Engineer: An antibody settling on a protein surface that mixes hydrophobic and charged side chains has to bury the former without stranding the latter away from water. Here that surface belongs to DNA-directed RNA polymerase subunit omega from Lactobacillales, and the binder is an Fv, numbered sequentially along each chain.

The target is: MLLEPSLDRLMDRIDSQYSLVMLAAKRAHQLDEAEDLADERLLDHYKSERNIGKALEEIESGDLVIDSSKLKGE

The starting Fv is: VH: EVQLVQSGAEVKKPGSSVKVSCKASGGSFRRHIYSWVRQAPGQGLEWMGAILLILDAANYAQKFQGRVTITADESTSTAYMELSSLRSEDTAVYYCARLPRRRNKDHYWGQGTLVTVSS VL: NFMLTQPHSVSESPGKTVTISCTRSSGSISSNYVQWYQQRPGSAPTTVIYENNKRASGVPDRFSGSIDSSSNSASLTISGLKTEDEADYYCQSLDSSDVEFIFGGGTKLTVL

This is the structural model for those sequences.
């Protein structure tokens, strides 16, 4: 990995390392499937060369989030 | 209290598929991450993949990509792992586990499901 | 992927302290949280330590986890050893690059 956001900063956004991984993986798959990456970007530029790293950067910035309203009853 | 109860042992022929279930009781099913880990006889633990329902997302170890599918059914609070194109080296005990969150220290593992692949 | 290397076995007497190491082959051990699992013979694993040094519910405080960046390793320390601590112990961490959880090879603890 050429670059990655720090775990401390990511855990300020998401309360589980597994949720972090799963959100990043889902987002990376969306980016993999895009015909034009510019239309799918949440950031102006990325440090990472891989889509999983780009997803982590989007999470760190707060532009990619888990909608916590779906966690009713707990 | 939460329990993870897995389906019973299975004997399979090479080339076939197996689908192991993991029923969660007690507590919210949707908000948790369900992971699958296997252990071949006399060997260590090996991570296969996981699912998080709130994101409709599953992620798989590279070794199993293309052969494993992890799904879940919210109406029955059951997670599933299906492994296809079985080989003798897939003989193992398959475990499901519910992973922790920062505000929940409880970690739960299923009892394990022995899958034996023999001709 | 990186590897997590553990000793194959360790042993110690009841009442003593043992430390089980978990060394990461590439990248920093501090990049991702380390978990520790206990597995008694014939039983499913149970979680002992998560997020490097936090005990799971019901785990006695004689179990502790730590990280040493200089040796690029994690450690599980069990003080006041009891015969019921005899089990296999696995460390585990996340490989963020390949989106995989990696287990160590396991350590058999014998309490003599």
């Amino acid at each position: 990995m050429l670059l990655e956001p720090s775990l401390d900063r990511l855990m300020d956004r998401i309360d589980s390392q597994y949720s972090l991984v799963m959100l990043a993986a889902k987002r990376a798959h969306q980016l993999d499937e895009a015909e034009d990456l510019a239309d799918e970007r949440l950031l102006d530029h990325y440090k990472s060369e891989r889509n999983i790293g780009k997803a982590l950067e989007e999470i760190e910035s707060g532009d990619l989030v888990i909608d916590s309203s779906k966690l009713k009853g707990e | 209290e939460v329990q993870l109860v897995q389906s019973g042992a299975e004997v399979k022929k090479p080339g076939s598929s197996v689908k192991v279930s993991c029923k969660a009781s007690g507590g919210s099913f949707r908000r948790h991450i369900y992971s699958w880990v296997r252990q071949a006889p006399g060997q260590g633990l090996e991570w296969m993949g996981a699912i998080l329902l709130i994101l409709d997302a599953a992620n798989y170890a590279q070794k199993f990509q293309g052969r494993v599918t992890i799904t879940a059914d919210e109406s029955t609070s059951t997670a599933y792992m299906e492994l296809s194109s079985l080989r003798s080296e897939d003989t193992a005990v398959y475990y499901c586990a519910r992973l922790p969150r920062r505000r929940n220290k409880d970690h739960y593992w299923g009892q394990g499901t022995l899958v034996t692949v023999s001709s | 992927n990186f590897m997590l290397t553990q000793p194959h076995s360790v042993s110690e007497s009841p009442g003593k302290t043992v430390t089980i190491s978990c060394t990461r082959s590439s990248g920093s051990i501090s990049s991702n949280y380390v978990q520790w699992y206990q597995q008694r013979p014939g039983s499913a694993p149970t979680t002992v330590i998560y997020e490097n040094n936090k005990r799971a519910s019901g785990v006695p405080d004689r179990f502790s986890g730590s990280i040493d960046s200089s040796s690029n390793s994690a450690s599980l320390t069990i003080s006041g050893l009891k015969t019921e601590d005899e089990a296999d112990y696995y460390c585990q961490s996340l490989d963020s690059s390949d989106v995989e959880f990696i287990f160590g090879g396991g350590t058999k603890l014998t309490v003599l």

Analyst: All the structures are modeled, and every effect on binding is a prediction drawn from them, not a measurement. Each step is compared with the parent, meaning the best design so far.

Engineer: What happens with heavy-chain L55I in CDR-H2 plus light-chain F101M in CDR-L3?

Analyst: The starting Fv has no reliable placement on the target, so neither old residue has assignable contacts. The pair ranks about level with the parent and is not kept. Both positions stay hydrophobic, and the placement stays uncertain.

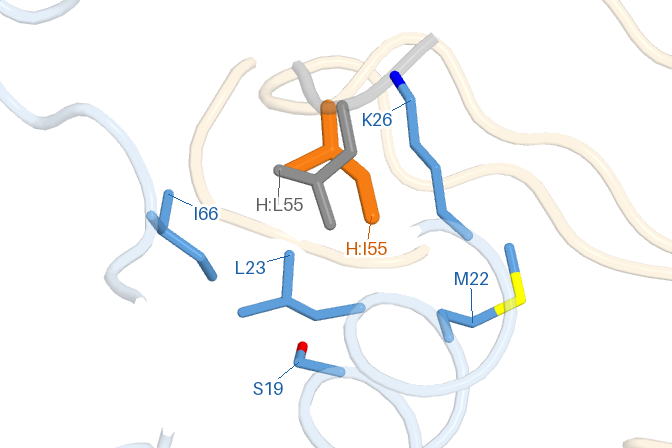
Heavy-chain L55I near target Met22, Leu23 and Ile66, with the old side chain gray, the new one orange and target residues blue. These views use one predicted model apiece and draw its polar contacts as dashes; the text follows the consensus of the predictions, so the two can differ.

Engineer: And if that leucine loses its side chain, as heavy-chain L55G?

Analyst: That ranks lower, again without a trustworthy pose. Glycine removes hydrophobic surface and loosens the backbone, and either might be the cost.

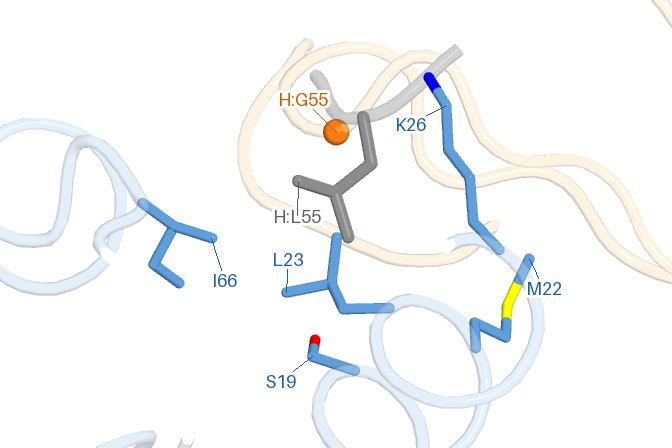
Heavy-chain L55G with target Ser19, Met22, Leu23, Lys26 and Ile66.

Engineer: What about light-chain S96D and F101G together in CDR-L3?

Analyst: Their original contacts are unknown, and the pair is predicted to weaken binding. It adds a charge and deletes an aromatic ring, but no dependable complex shows which matters.

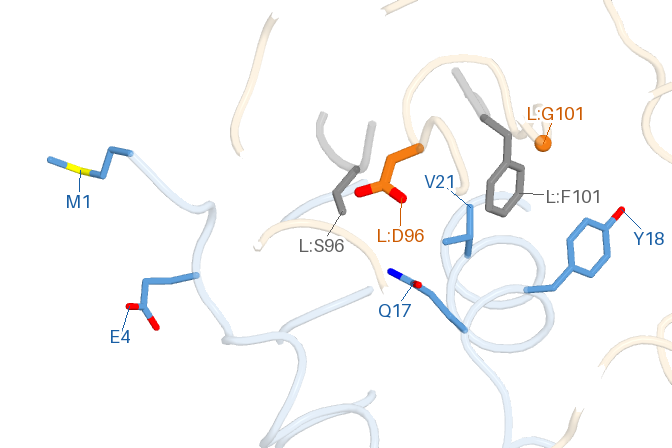
Light-chain S96D and F101G with target Met1, Glu4, Gln17, Tyr18 and Val21.

Engineer: How do heavy-chain N59W in CDR-H2 and L99M in CDR-H3 fare?

Analyst: Neither old residue has a known partner. This variant ranks lower than the parent. Tryptophan adds bulk and methionine flexibility, though the pose is too doubtful to explain the result.

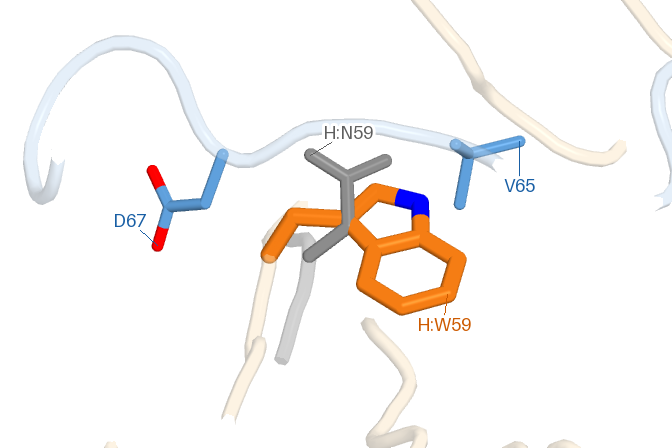
Heavy-chain N59W near target Val65 and Asp67, with the old binder overlaid on the new pose.

Engineer: Suppose we shorten two side chains, with heavy-chain I33A in CDR-H1 and light-chain V99G in CDR-L3.

Analyst: Again there are no starting contacts to go on. The ranking is essentially unchanged, and the parent stays. With neither design convincingly docked, this says little about what these positions would need in an interface.

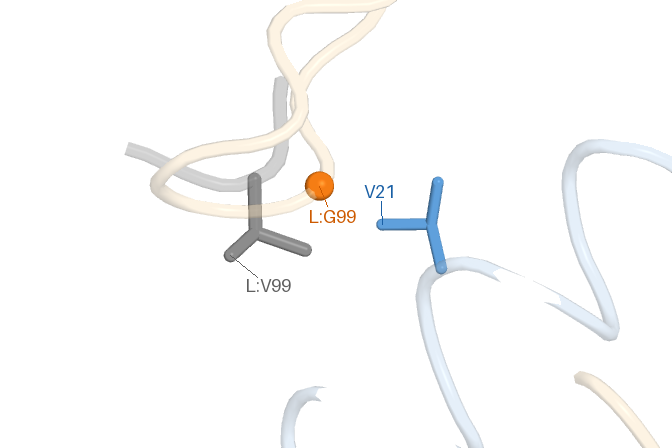
Light-chain V99G near target Val21, with the old binder overlaid on the new pose.

Engineer: What of heavy-chain N59F combined with light-chain Y33D in CDR-L1?

Analyst: What the asparagine and tyrosine touch cannot be established. Replacing them is predicted to weaken binding. One loop gains a ring while another trades a ring for a charge, and the unresolved complex cannot separate those effects.

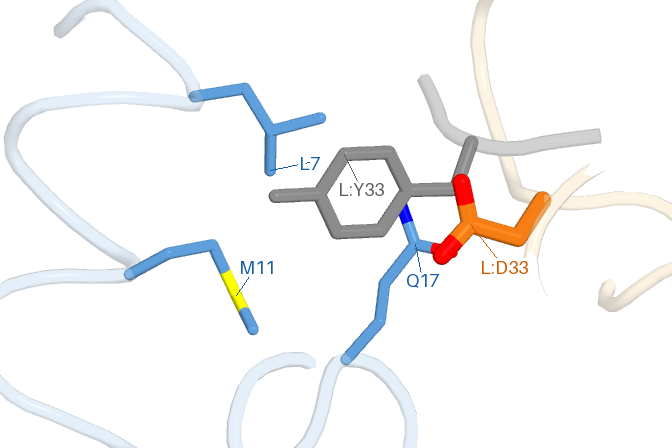
Light-chain Y33D with target Leu7, Met11 and Gln17.

Engineer: And light-chain S97Y in CDR-L3?

Analyst: The serine's partners are undetermined, and tyrosine makes no appreciable difference to the ranking. The added ring does not settle the pose and is not retained.

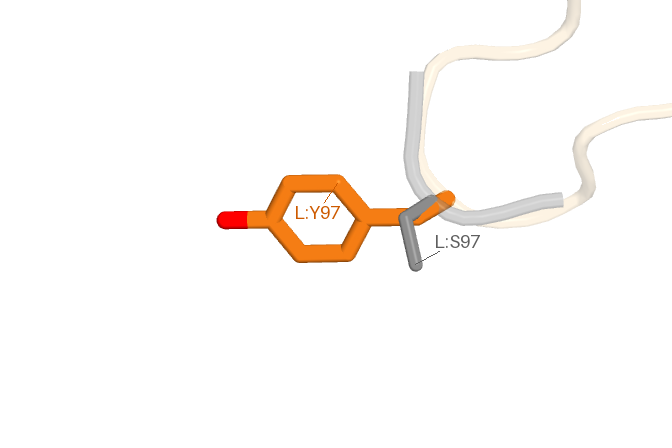
Light-chain S97Y, with the old binder overlaid on the new pose and no target residue near enough to draw.

Engineer: What comes of replacing two CDR-H3 arginines, with heavy-chain R101T and R103N?

Analyst: Neither arginine has identifiable contacts beforehand. The variant ranks higher and becomes the parent, now with an interface that can be read. Heavy-chain Thr101 rests against target Asp15, while heavy-chain Asn103 has no consistent partner. Thinning out a crowded run of positive charges may help the loop settle, but this step cannot credit either mutation alone.

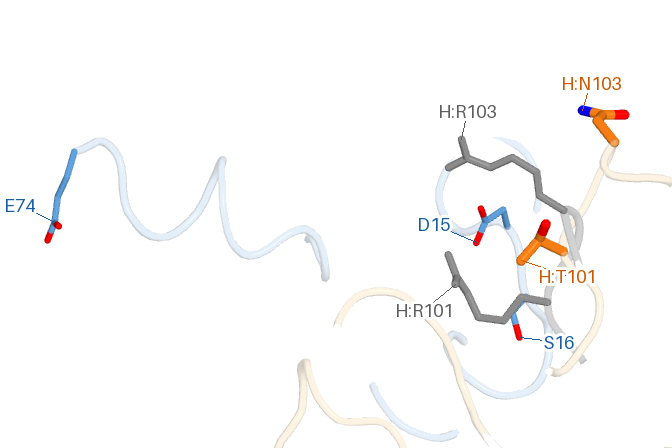
Heavy-chain R101T and R103N with target Asp15, Ser16 and Glu74.

Engineer: How does light-chain S31Y in CDR-L1 compare?

Analyst: The serine touches target Met1, and its backbone hydrogen-bonds to target Gln17. The mutation leaves the ranking about where it was and is dropped. Tyrosine lies against target Leu3 instead, apparently exchanging one set of contacts for another of similar worth.

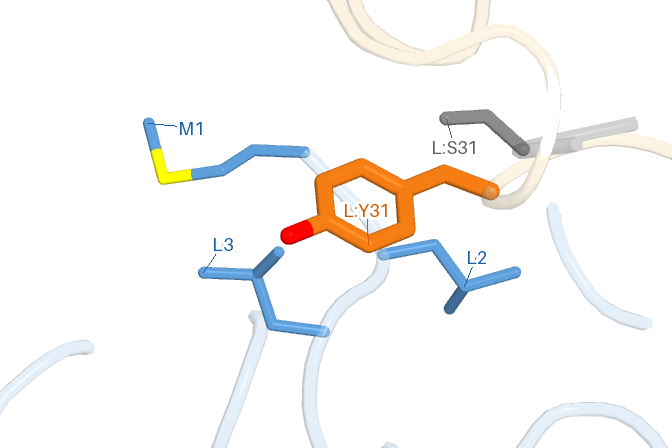
Light-chain S31Y with target Met1, Leu2 and Leu3.

Engineer: What about heavy-chain R102L in CDR-H3 with light-chain V99A?

Analyst: The arginine lies along target Met11 and Asp15, forms a salt bridge with Asp12 and shares a backbone-to-backbone hydrogen bond with Asp15. The valine sits among target Tyr18, Val21 and Met22. This pair ranks far lower, and the Fv no longer has a reliable placement. Leucine cannot pair with an acidic side chain, and alanine covers less of a hydrophobic patch, so either loss or both could be responsible.

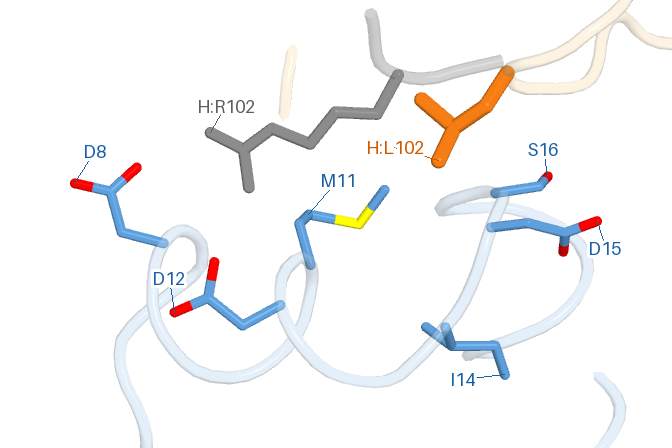
Heavy-chain R102L near target Met11, Asp12 and Asp15.

Engineer: Take heavy-chain L55I again, this time with light-chain S96I.

Analyst: The leucine contacts target Met22, Leu23 and Ile66, while the serine only grazes target Met1 and Val21. Together the mutations are predicted to strengthen binding, and both carry forward. Heavy-chain Ile55 keeps the leucine's partners, and its backbone and that of neighboring Asp56 now hydrogen-bond to target Lys26. Light-chain Ile96 reaches target Leu56.

Elsewhere, heavy-chain Ala50 shifts from target Tyr18 to Met22, heavy-chain Pro100 meets target Tyr18, and heavy-chain Arg102 loses its salt bridge to target Asp12. The added hydrophobic contact and hydrogen bonds plausibly outweigh that loss, though neither isoleucine is tested alone.

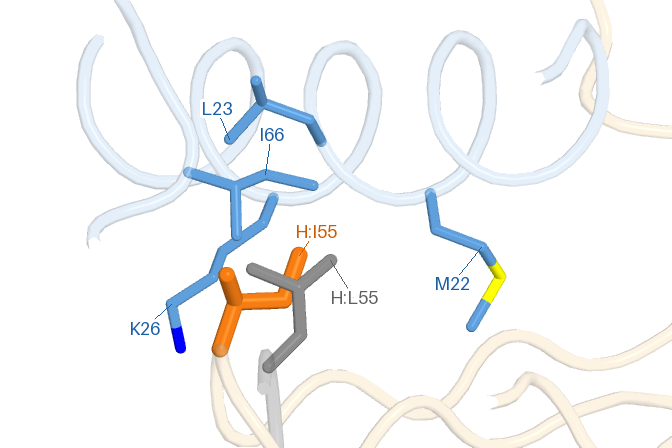
Heavy-chain L55I with target Met22, Leu23, Lys26 and Ile66.

Engineer: What does light-chain Y33S do?

Analyst: The tyrosine leans on target Leu7 and Gln17. With serine there, the design ranks lower. Serine hydrogen-bonds to target Gln17 through both backbone and side chain, but gives up the packing. The ring's broad surface seems worth more than polar bonds that must compete with water.

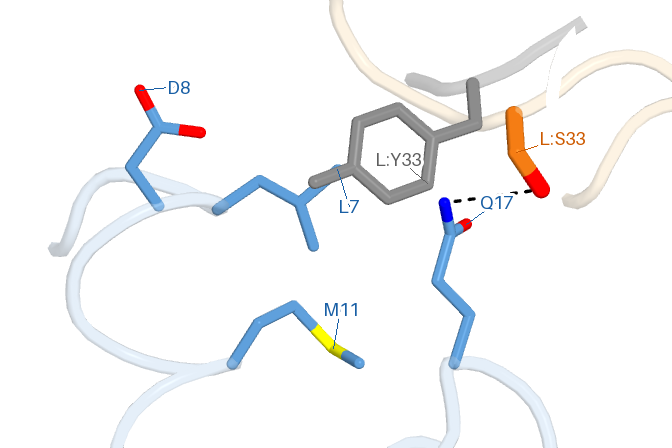
Light-chain Y33S with target Leu7, Asp8, Met11 and Gln17.

Engineer: And heavy-chain N59W on its own?

Analyst: The asparagine sits against target Met22. Tryptophan is predicted to weaken binding, even though it keeps that contact and adds target Ala25. The contacts do not explain this. A large ring may simply fit poorly here, which would agree with the earlier pairs containing tryptophan or phenylalanine at this position.

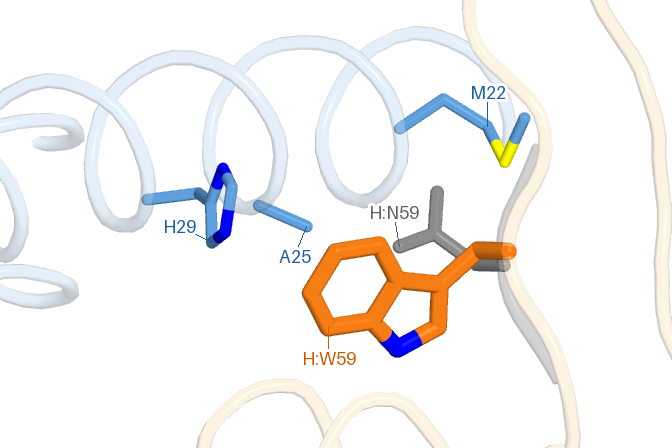
Heavy-chain N59W with target Met22, Ala25 and His29.

Engineer: How about heavy-chain H107E in CDR-H3?

Analyst: The histidine makes no lasting contact with the target. This variant ranks higher and takes over as parent. Glutamate has no regular target partner either, although light-chain Phe101 now reaches target Val21. The effect is probably indirect: a negative charge might steady a loop that is still rich in basic residues.

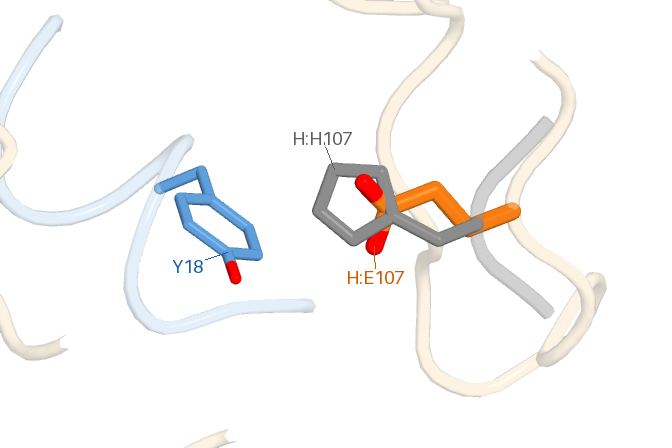
Heavy-chain H107E with target Tyr18.

Engineer: In the same loop, what follows from heavy-chain L99A?

Analyst: The leucine touches target Tyr18. Alanine ranks about the same, so the parent stands. It still meets that tyrosine, while other heavy-chain contacts rearrange. Ile54 gains target Lys70, Asn59 gains target Ala25, and the Thr101 backbone bonds to target Ser16. In exchange, heavy-chain Ile33, Pro100 and Thr101 lose their packing against target Ser19, Tyr18 and Asp15, respectively. The changes appear to cancel.

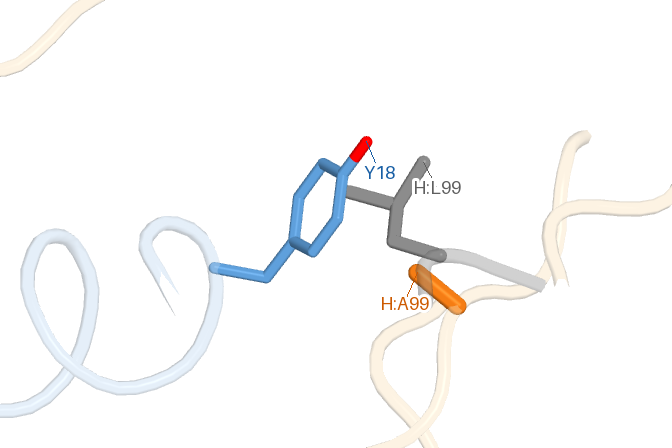
Heavy-chain L99A with target Tyr18.

Engineer: What is the effect of heavy-chain I33V?

Analyst: The isoleucine contacts target Tyr18, Ser19 and Met22. Shortening it is predicted to strengthen binding, and the mutation is kept. Valine retains target Tyr18 and Met22, while heavy-chain Leu52 takes over target Ser19 and the backbone of light-chain Ser97 hydrogen-bonds to target Arg50. Removing one carbon may let the surrounding loops seat more closely.

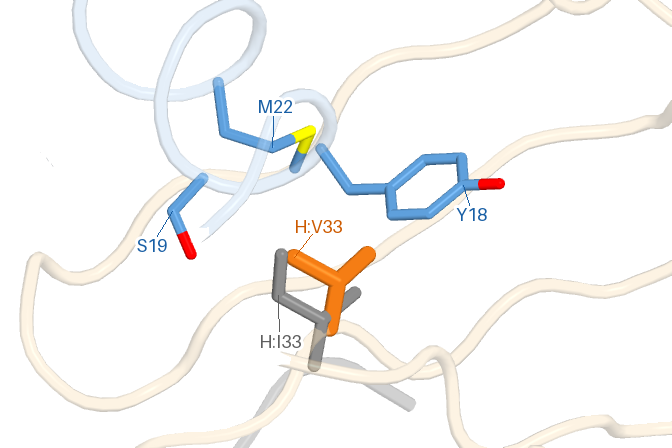
Heavy-chain I33V with target Tyr18, Ser19 and Met22.

Engineer: And putting an arginine back, with heavy-chain T101R?

Analyst: The threonine lies against target Asp15 and Ser16. The ranking hardly moves, and threonine stays. Arginine keeps both contacts and adds a salt bridge to target Asp15, whose benefit may be offset by the cost of desolvating and ordering a long side chain. This hints that heavy-chain R103N mattered more in the earlier pair, though the background has changed since.

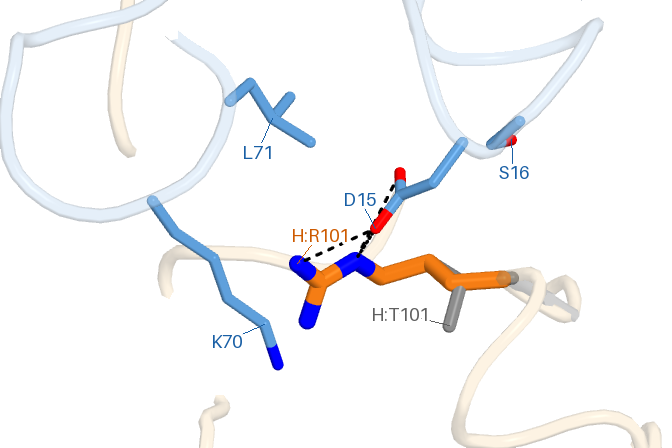
Heavy-chain T101R with target Asp15, Ser16, Lys70 and Leu71.

Engineer: Which design comes out best overall?

Analyst: The one carrying heavy-chain I33V, L55I, R101T, R103N and H107E with light-chain S96I. It ranks far higher than the starting Fv, and its interface is predicted with confidence.

Its sequence is: VH: EVQLVQSGAEVKKPGSSVKVSCKASGGSFRRHVYSWVRQAPGQGLEWMGAILLIIDAANYAQKFQGRVTITADESTSTAYMELSSLRSEDTAVYYCARLPTRNNKDEYWGQGTLVTVSS VL: NFMLTQPHSVSESPGKTVTISCTRSSGSISSNYVQWYQQRPGSAPTTVIYENNKRASGVPDRFSGSIDSSSNSASLTISGLKTEDEADYYCQSLDISDVEFIFGGGTKLTVL

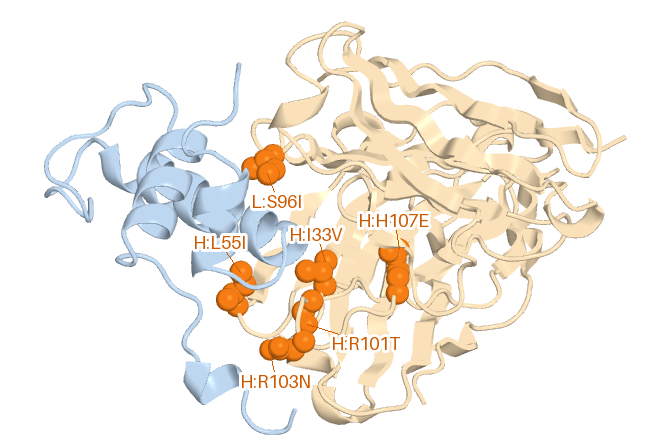
The whole final complex, with the target pale blue, the binder pale orange and the side chains that differ from the start as orange spheres.

Engineer: So what does this target want from a binder?

Analyst: The predictions favor closely fitted hydrophobic cover over the target helix bearing Tyr18, Val21 and Met22. Heavy-chain Val33, Leu52 and Ile55 supply part of it, and light-chain Leu94, Ile96, Val99 and Phe101 continue it, with the isoleucines extending to target Ile66 and Leu56. Beside that patch, they favor an aromatic ring at light-chain position 33, against target Leu7, Met11 and Gln17.

Polar contacts surround this core in the model. Heavy-chain Arg102 lies along target Met11 and Asp15, light-chain Asp98 pairs with target Arg50, and the binder's backbone hydrogen-bonds to target Asp15, Ser16, Lys26 and Arg50. A less positive CDR-H3 is generally preferred, especially at positions that do not touch the target.

The predictions argue against large rings at heavy-chain position 59, glycine at heavy-chain position 55, serine at light-chain position 33, and giving up heavy-chain Arg102 and light-chain Val99 together. They favor preserving the packing first, since an extra hydrogen bond or salt bridge does not by itself make a design rank higher.